# Tuning a nanobody against a Rickettsia tellurite resistance-like protein

The target is a tellurite resistance-like protein from Rickettsia: MNFKELFDGVWAQATLLHVPYNETINVYKKIHAALKTEGLFYTSYKYGSDIMQVNDRDFYNMNEDTIMPYFDGLFDIIKIWTEEDSRSKVAPSKDGLWLNFIVKKK

The starting nanobody, numbered sequentially rather than by an antibody scheme: QLQLVESGGGLVQAGGSLRLSCTASGSADMMGWFRQGPGKEREFVASIFVDDGLTYYVDSVKGRFTISRDNAKNTLYLQMNSLKSEDTAVYYCAAFEIRGGRMSVHWGKGTRVTVSS

A model of the two together, with the target as the first chain:
Amino acid sequence: MNFKELFDGVWAQATLLHVPYNETINVYKKIHAALKTEGLFYTSYKYGSDIMQVNDRDFYNMNEDTIMPYFDGLFDIIKIWTEEDSRSKVAPSKDGLWLNFIVKKK
Amino acid sequence: QLQLVESGGGLVQAGGSLRLSCTASGSADMMGWFRQGPGKEREFVASIFVDDGLTYYVDSVKGRFTISRDNAKNTLYLQMNSLKSEDTAVYYCAAFEIRGGRMSVHWGKGTRVTVSS
């Protein structure tokens, strides 16, 4: 598990997109336990529902529908959004799209 | 590099009010206030999203503190009412840039608030 930054247990950032789908819930439980009551955490994935391999590393992509079961019982969603290059509208690419979350500890 | 300048700190009696300001030199996705009391670690106080104004507060300040933003002045505010001695701290403005799946934080120098009983 890889925590990049933790602000007194109130705000955290974690890089989770290399964690296999079947292990992801356990990582979210660990983050939940490390946060204070009403704590917030930010994370991101590449947009999709597939496993992508780049330079011998696996990326476990998520979309709005596939991520929700991981939050259920642990977090409330504060904000969810995608990020794309506005100059890419002539050739939309899921590889260039980020899915971002800010969630709150229940 | 994004620069943040806080102002509005000072000495105030318990039960009083104070308004903090933070002017940013550029844009951010989210802004917030943190504080560090004597002998304590820095703690989160409040945050606001720049695009939609969604706010979040730590429980100890809910109902007493209000975070807001003036888009035209690129200025973040913290209205602090019903101040308690426990609110004594250096208050830091923070700006959060979220880009390419990463969040980076920029800190101001801080402004001191002292609440006397």

All structures and binding effects here are computed, so experiments could show something different.

## Round 1: D29N and V105D

In the binder, CDR1's Asp29 has no lasting target contact, while CDR3's Val105 rests on target Phe7. Against the starting design, the pair likely wins on predicted binding and is carried forward. Asn29 stays uninvolved, Asp105 forms a salt bridge with target Lys4, and binder Phe34 reaches target Trp11. The charge pairing may explain the gain, though neither swap is tested alone.

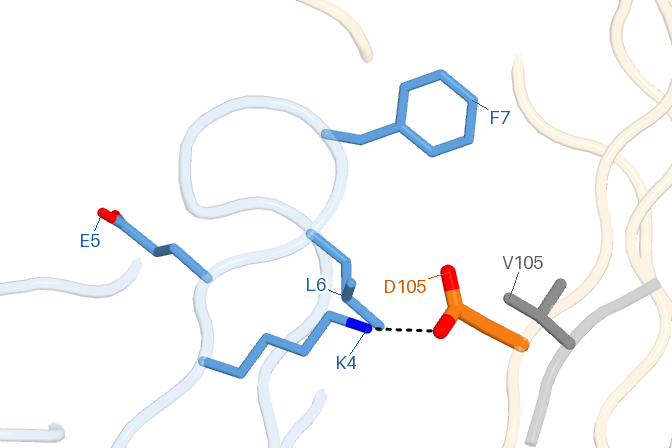
V105D near target Lys4 and Phe7, with the old side chain gray, the new one orange and target residues blue. Here and below, any dashes link polar atoms that lie close in one sampled model; the text goes by what most predictions agree on, which may be fewer bonds.

## Round 2: L54F and F96M

Leu54 in CDR2 grazes target Ile78 and Lys79, and Phe96 in CDR3 has no stable partner. These swaps are predicted to weaken binding and are dropped. Phe54 meets target Ile78 and Met96 meets target Phe7 and Trp11, added contacts that do not explain the loss.

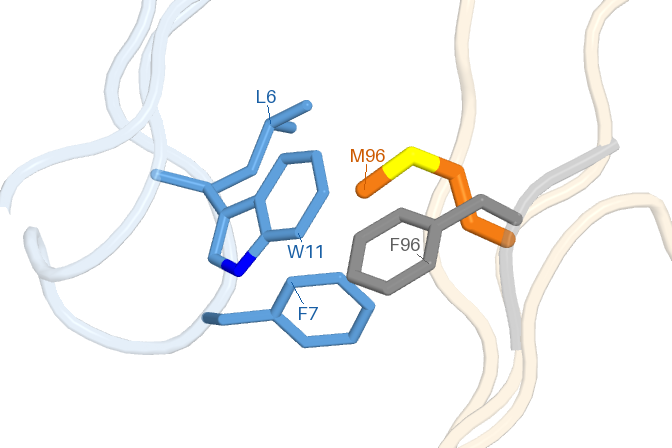
F96M beside target Leu6, Phe7 and Trp11.

## Round 3: M30F

Met30 in CDR1 lies against target Trp11. The modelled interface is about as good as that of the best design so far, so methionine stays. Phe30 touches target Trp11 and Ile102, but binder Arg102 and Asp105 now sit near like charges, perhaps offsetting the extra packing.

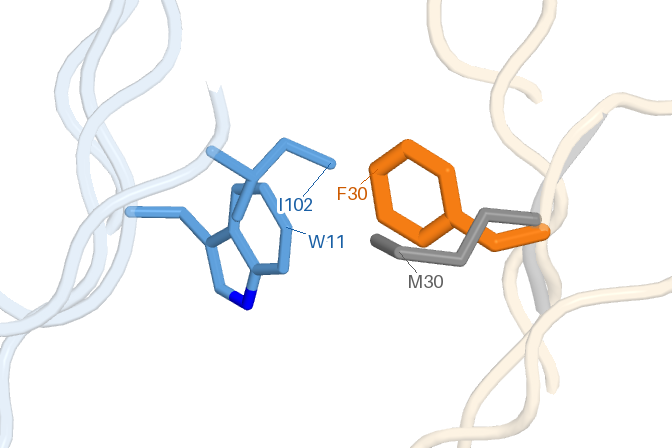
M30F beside target Trp11 and Ile102.

## Round 4: D52E, R99F and G101V

CDR2's Asp52 forms a salt bridge with target Lys79. In CDR3, Arg99 brushes target Glu83, and the Gly101 backbone hydrogen-bonds to target Tyr42 and Ser44. Predicted affinity is far lower, and the variant is discarded. No reliable binding mode emerges. Branched valine may not fit where glycine approaches so closely, but the other swaps could share the blame.

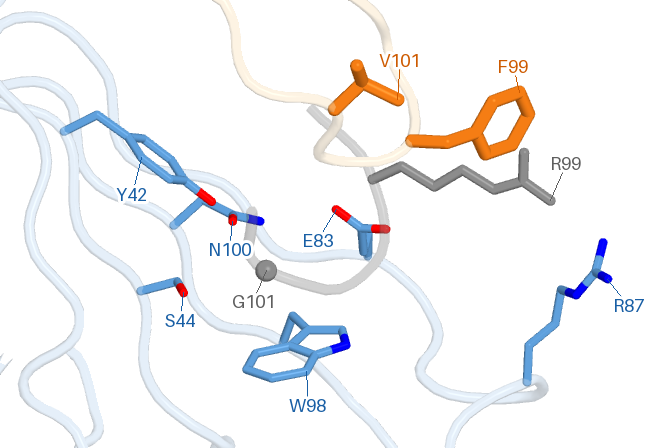
G101V and R99F overlaid on the earlier pose, near target Tyr42, Ser44 and Glu83.

## Round 5: F96L and R102D

Binder Phe96 lacks a steady contact, and Arg102, also in CDR3, skims target Gln13 and Tyr42. Modelled binding deteriorates sharply, so neither swap is kept. The variant cannot be placed with confidence, which leaves the cause open.

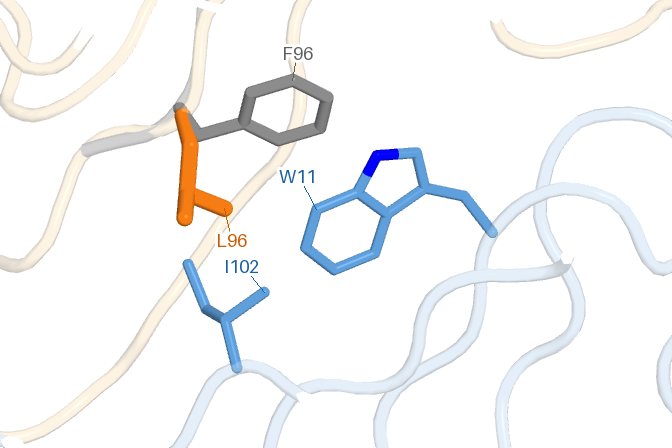
F96L overlaid on the earlier pose, near target Trp11 and Ile102.

## Round 6: G100N

Gly100 in CDR3 hydrogen-bonds through its backbone to target Glu83. Against the best design so far, G100N likely wins on computed binding and is kept. The new asparagine hydrogen-bonds to both the backbone and side chain of target Ser86. Its amide can donate and accept hydrogen bonds, which probably suits this polar loop.

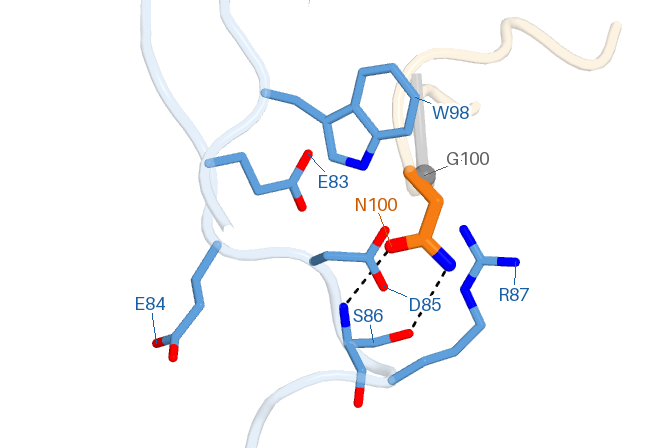
G100N beside target Glu83, Ser86 and Trp98.

## Round 7: L54M, G101D and R102L

Binder Leu54 lightly touches target Ile78, Gly101 bonds to target Tyr42 and Ser44, and Arg102 grazes target Gln13 and Tyr42. The swaps are predicted to weaken binding greatly and are rejected. There is no trustworthy pose to inspect, though a charge in glycine's place is one plausible problem.

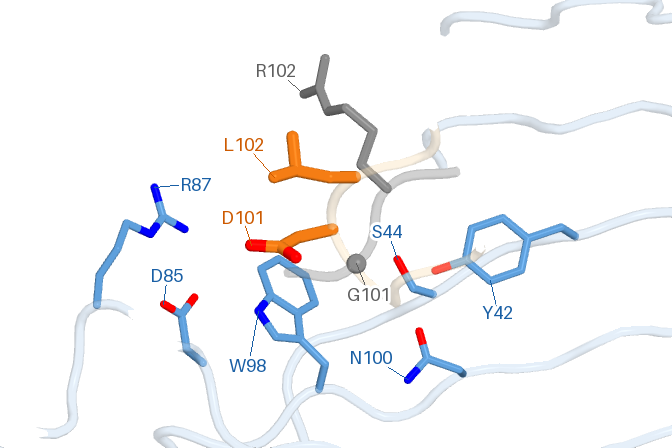
G101D and R102L overlaid on the earlier pose, near target Tyr42, Ser44 and Trp98.

## Round 8: M103L

CDR3's Met103 sits against target Trp11 and Tyr42, with a backbone hydrogen bond to target Gln13. The predicted interface is likely on a par with the best design so far, which keeps methionine. Leucine preserves these contacts, suggesting that either hydrophobic side chain serves.

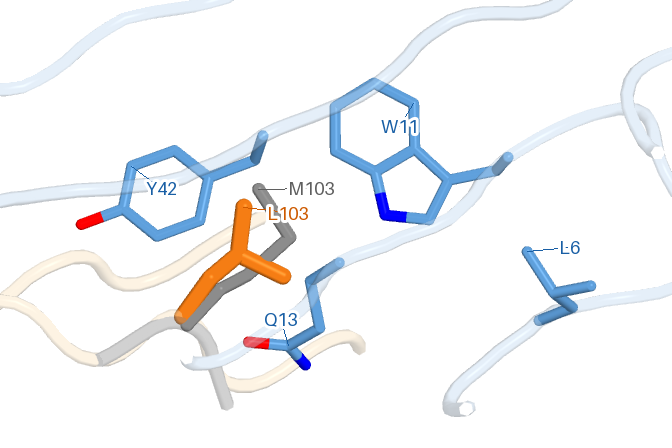
M103L among target Trp11, Gln13 and Tyr42.

## Round 9: F49W, Y56F and N100D

CDR2's Phe49 contacts target Ile78, Lys79 and Ile102. Just past that loop, Tyr56 contacts target Ile78 and Lys104, while binder Asn100 bonds to target Ser86. Expected affinity is far lower, so all three swaps are dropped. Without a dependable pose, we can only guess that tryptophan crowds its site or that aspartate repels the acidic target loop.

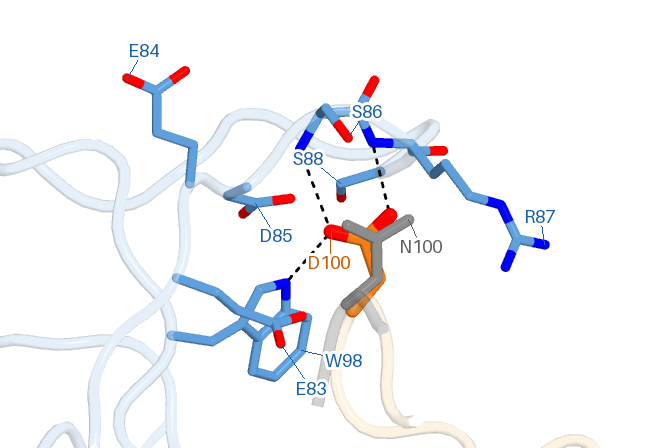
N100D near target Glu83, Glu84, Asp85 and Ser86.

## Round 10: A28S, S47L and Y56N

Ala28 in CDR1 and Ser47 just before CDR2 have no lasting contacts, while binder Tyr56 leans on target Ile78 and Lys104. Predicted binding improves, and all three swaps are carried forward.

Ser28 remains uninvolved, Leu47 brushes target Leu40 and Ile102, and Asn56 keeps the Ile78 contact while hydrogen-bonding to Lys104. The backbones of binder Tyr57 and Asp59 gain hydrogen bonds to target Lys104 and Glu38, respectively. A smaller residue at 56 may let this stretch settle closer, but its effect is not isolated.

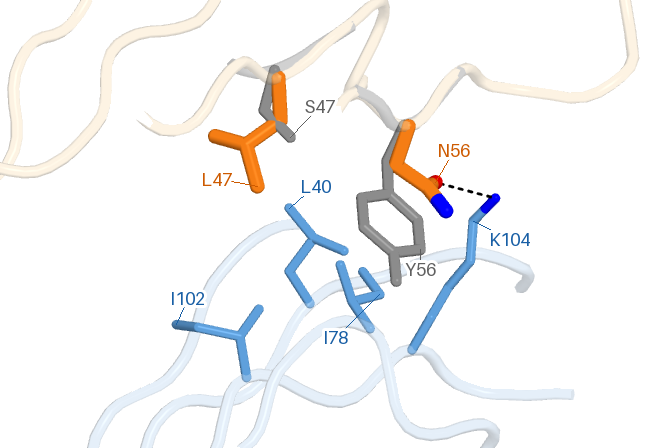
Y56N and S47L near target Leu40, Ile78 and Lys104, with the old binder overlaid on the new pose.

## Round 11: M30V and G101K

Binder Met30 now touches target Trp11 and Ile102, and Gly101 still bonds to target Tyr42 and Ser44. The pair likely loses on predicted binding and is set aside. Val30 only grazes Ile102. Lys101 gains a salt bridge to target Glu83 and contact with target Trp98, but glycine's hydrogen bonds vanish, as do one each from binder Asp59 and Asn100. The new contacts apparently cannot repay these losses.

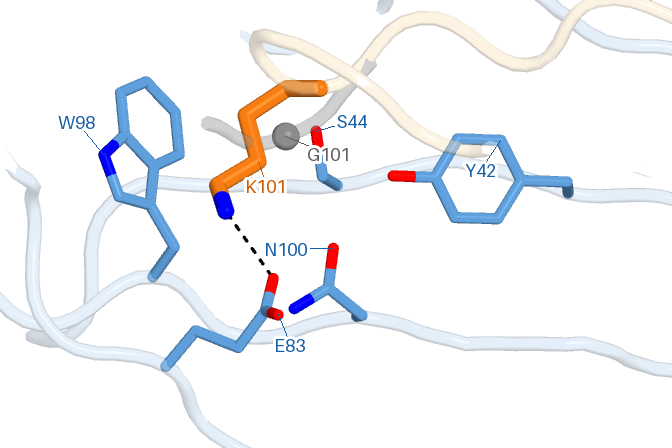
G101K among target Tyr42, Ser44, Glu83 and Trp98.

## Round 12: M30F, F49L and N100S

Binder Met30 contacts target Trp11 and Ile102, and Phe49 spans target Ile78, Lys79, Trp81 and Ile102. Binder Asn100 bonds to target Ser86 and nestles against target Asp85, Arg87 and Trp98. The modelled interface is much worse, so nothing is kept. Phe30 retains only Ile102, Leu49 retains only Lys79, and Ser100 loses the Ser86 bonds. The smaller side chains at 49 and 100 probably leave their sites underfilled.

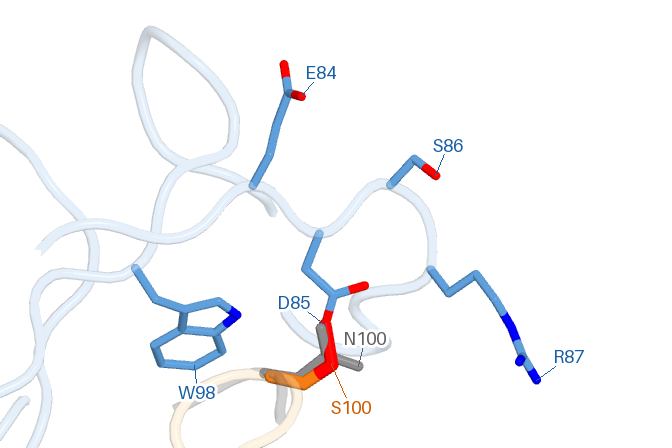
N100S beside target Asp85, Ser86 and Trp98.

## Round 13: N56W and N100Y

These binder asparagines hydrogen-bond to target Lys104 and Ser86, respectively. Computed affinity is lower with the swaps, so both asparagines stay. Trp56 touches target Ile78, and Tyr100 lies along the target loop with a backbone bond to Glu83. Both asparagines' hydrogen bonds disappear, along with those of binder Tyr57 and Asp59, suggesting that bulk is a poor substitute.

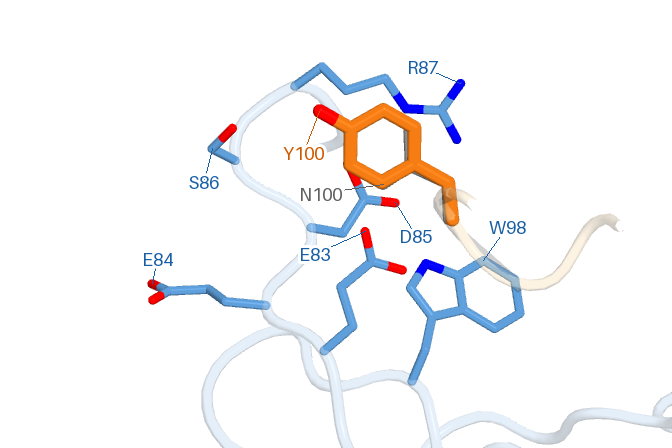
N100Y beside target Glu83, Asp85, Arg87 and Trp98.

## Round 14: F49W, N100M and G101M

Binder Phe49 covers the patch around target Ile102, Asn100 holds target Ser86, and Gly101 bonds to target Tyr42 and Ser44. Predicted binding falls steeply, and the variant is discarded. No convincing pose is found, so crowding by three larger side chains is only a guess.

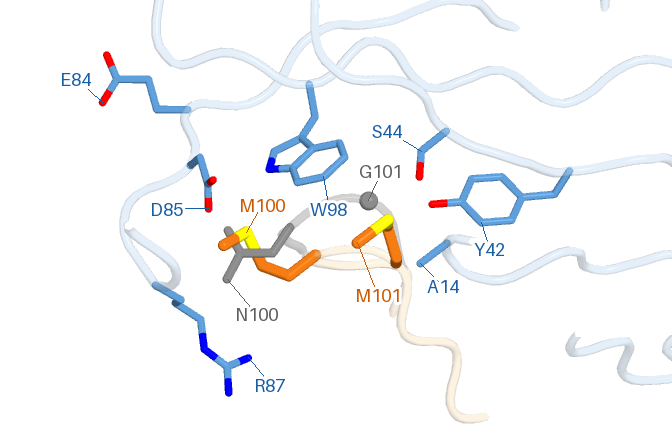
N100M and G101M near target Tyr42, Ser44 and Trp98.

## Round 15: F96V, N100G and R102E

Binder Phe96 now rests on target Trp11, Asn100 bonds to target Ser86, and Arg102 sits near the similarly charged target Lys4. The trio likely loses heavily on modelled binding and is dropped. Val96 still meets Trp11, Gly100 trades Ser86 for backbone bonds to target Glu83 and Trp98, and Glu102 merely skims target Tyr42 without pairing with Lys4. Losing the amide and the aromatic ring may both matter.

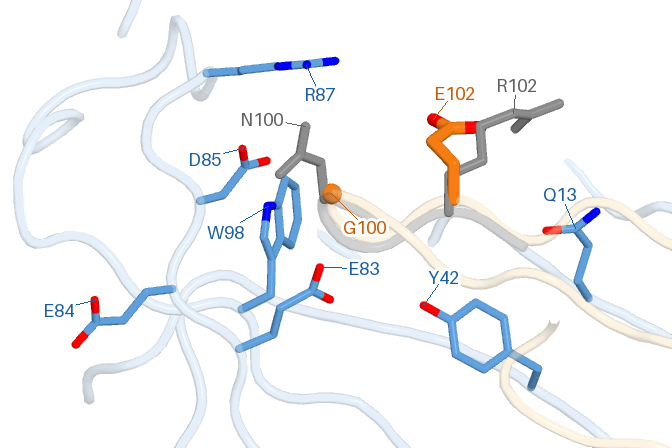
N100G and R102E near target Tyr42, Glu83 and Trp98.

## Round 16: M30V, D52Y and N56W

Binder Met30 touches target Trp11 and Ile102, Asp52 pairs with target Lys79, and Asn56 bonds to target Lys104. The swaps are expected to weaken binding severely and are rejected. The pose is too uncertain to read, though removing polar partners from both lysines could contribute.

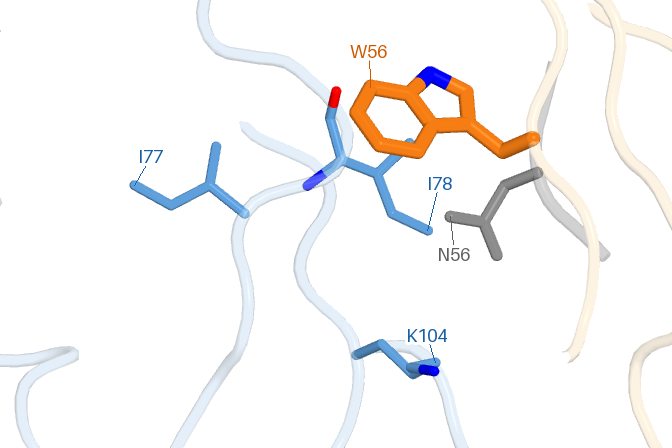
N56W near target Ile78 and Lys104.

## Round 17: F96L

Binder Phe96 lies against target Trp11. The predicted interface is likely worse than that of the best design so far, so phenylalanine stays. Leu96 also reaches Trp11, but a flat ring may match the indole better. Binder Arg102 also ends up near target Arg87, a possible repulsion.

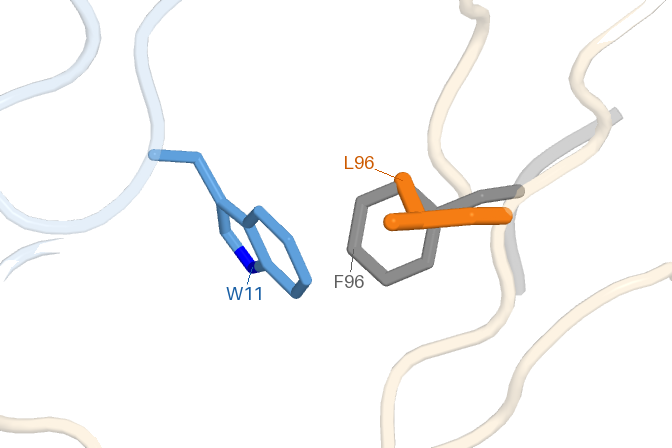
F96L beside target Trp11.

## Round 18: M30F

Unlike in round 3, binder Met30 already touches both target Trp11 and Ile102. Predicted affinity is similar, and methionine is retained. Phe30 has the same partners, so this site seems to accept either large hydrophobic residue.

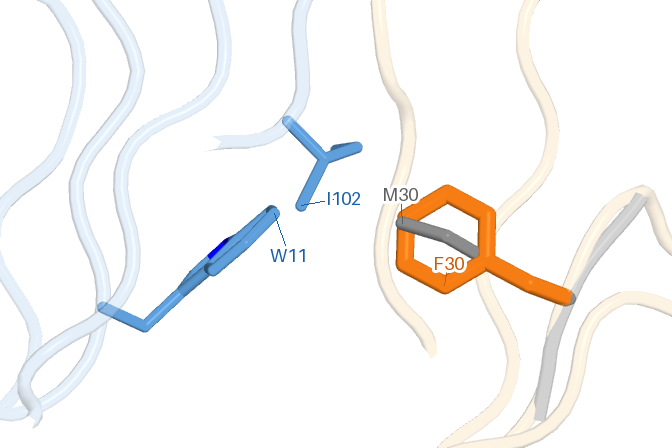
M30F against target Trp11 and Ile102.

## What this target wants from a binder

The best design overall carries A28S, D29N, S47L, Y56N, G100N and V105D: QLQLVESGGGLVQAGGSLRLSCTASGSSNMMGWFRQGPGKEREFVALIFVDDGLTNYVDSVKGRFTISRDNAKNTLYLQMNSLKSEDTAVYYCAAFEIRNGRMSDHWGKGTRVTVSS

It is predicted to bind far better than the start, with moderate confidence in the modelled interface.

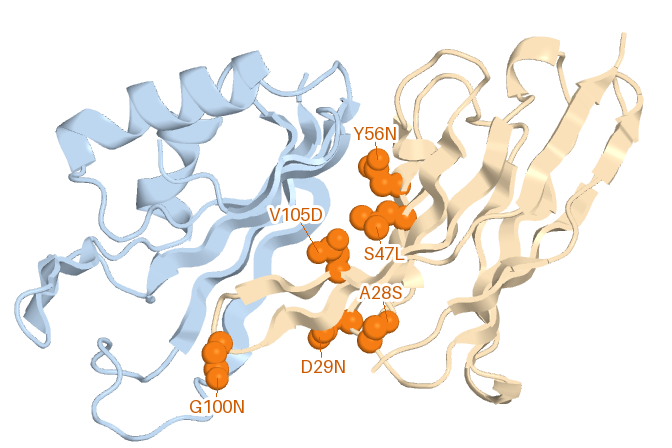
The whole final complex, with the target pale blue, the binder pale orange and changed side chains as orange spheres.

The predictions favor sizeable hydrophobic side chains over the target's strands. Binder Met30, Phe96 and Met103 surround target Trp11, while Phe49 and Ile98 together cover target Tyr42, Ile78, Trp81 and Ile102. Phenylalanine at 30 and leucine at 103 are tolerated, but leucine at 96 is disfavored.

Around that patch, they favor short polar partners. Binder Asn100 against target Ser86 has the clearest support, from a single swap. Binder Asn56 bonds to target Lys104, and Asp51 and Asp52 pair with target Lys79. Binder Asp105 is less certain, since it ends without its Lys4 salt bridge and near target Glu5.

The predictions argue against replacing binder Gly101, whose backbone bonds to target Tyr42 and Ser44, or resizing Phe49, although those swaps always come with others. They also disfavor trading the asparagines' hydrogen bonds for bulk.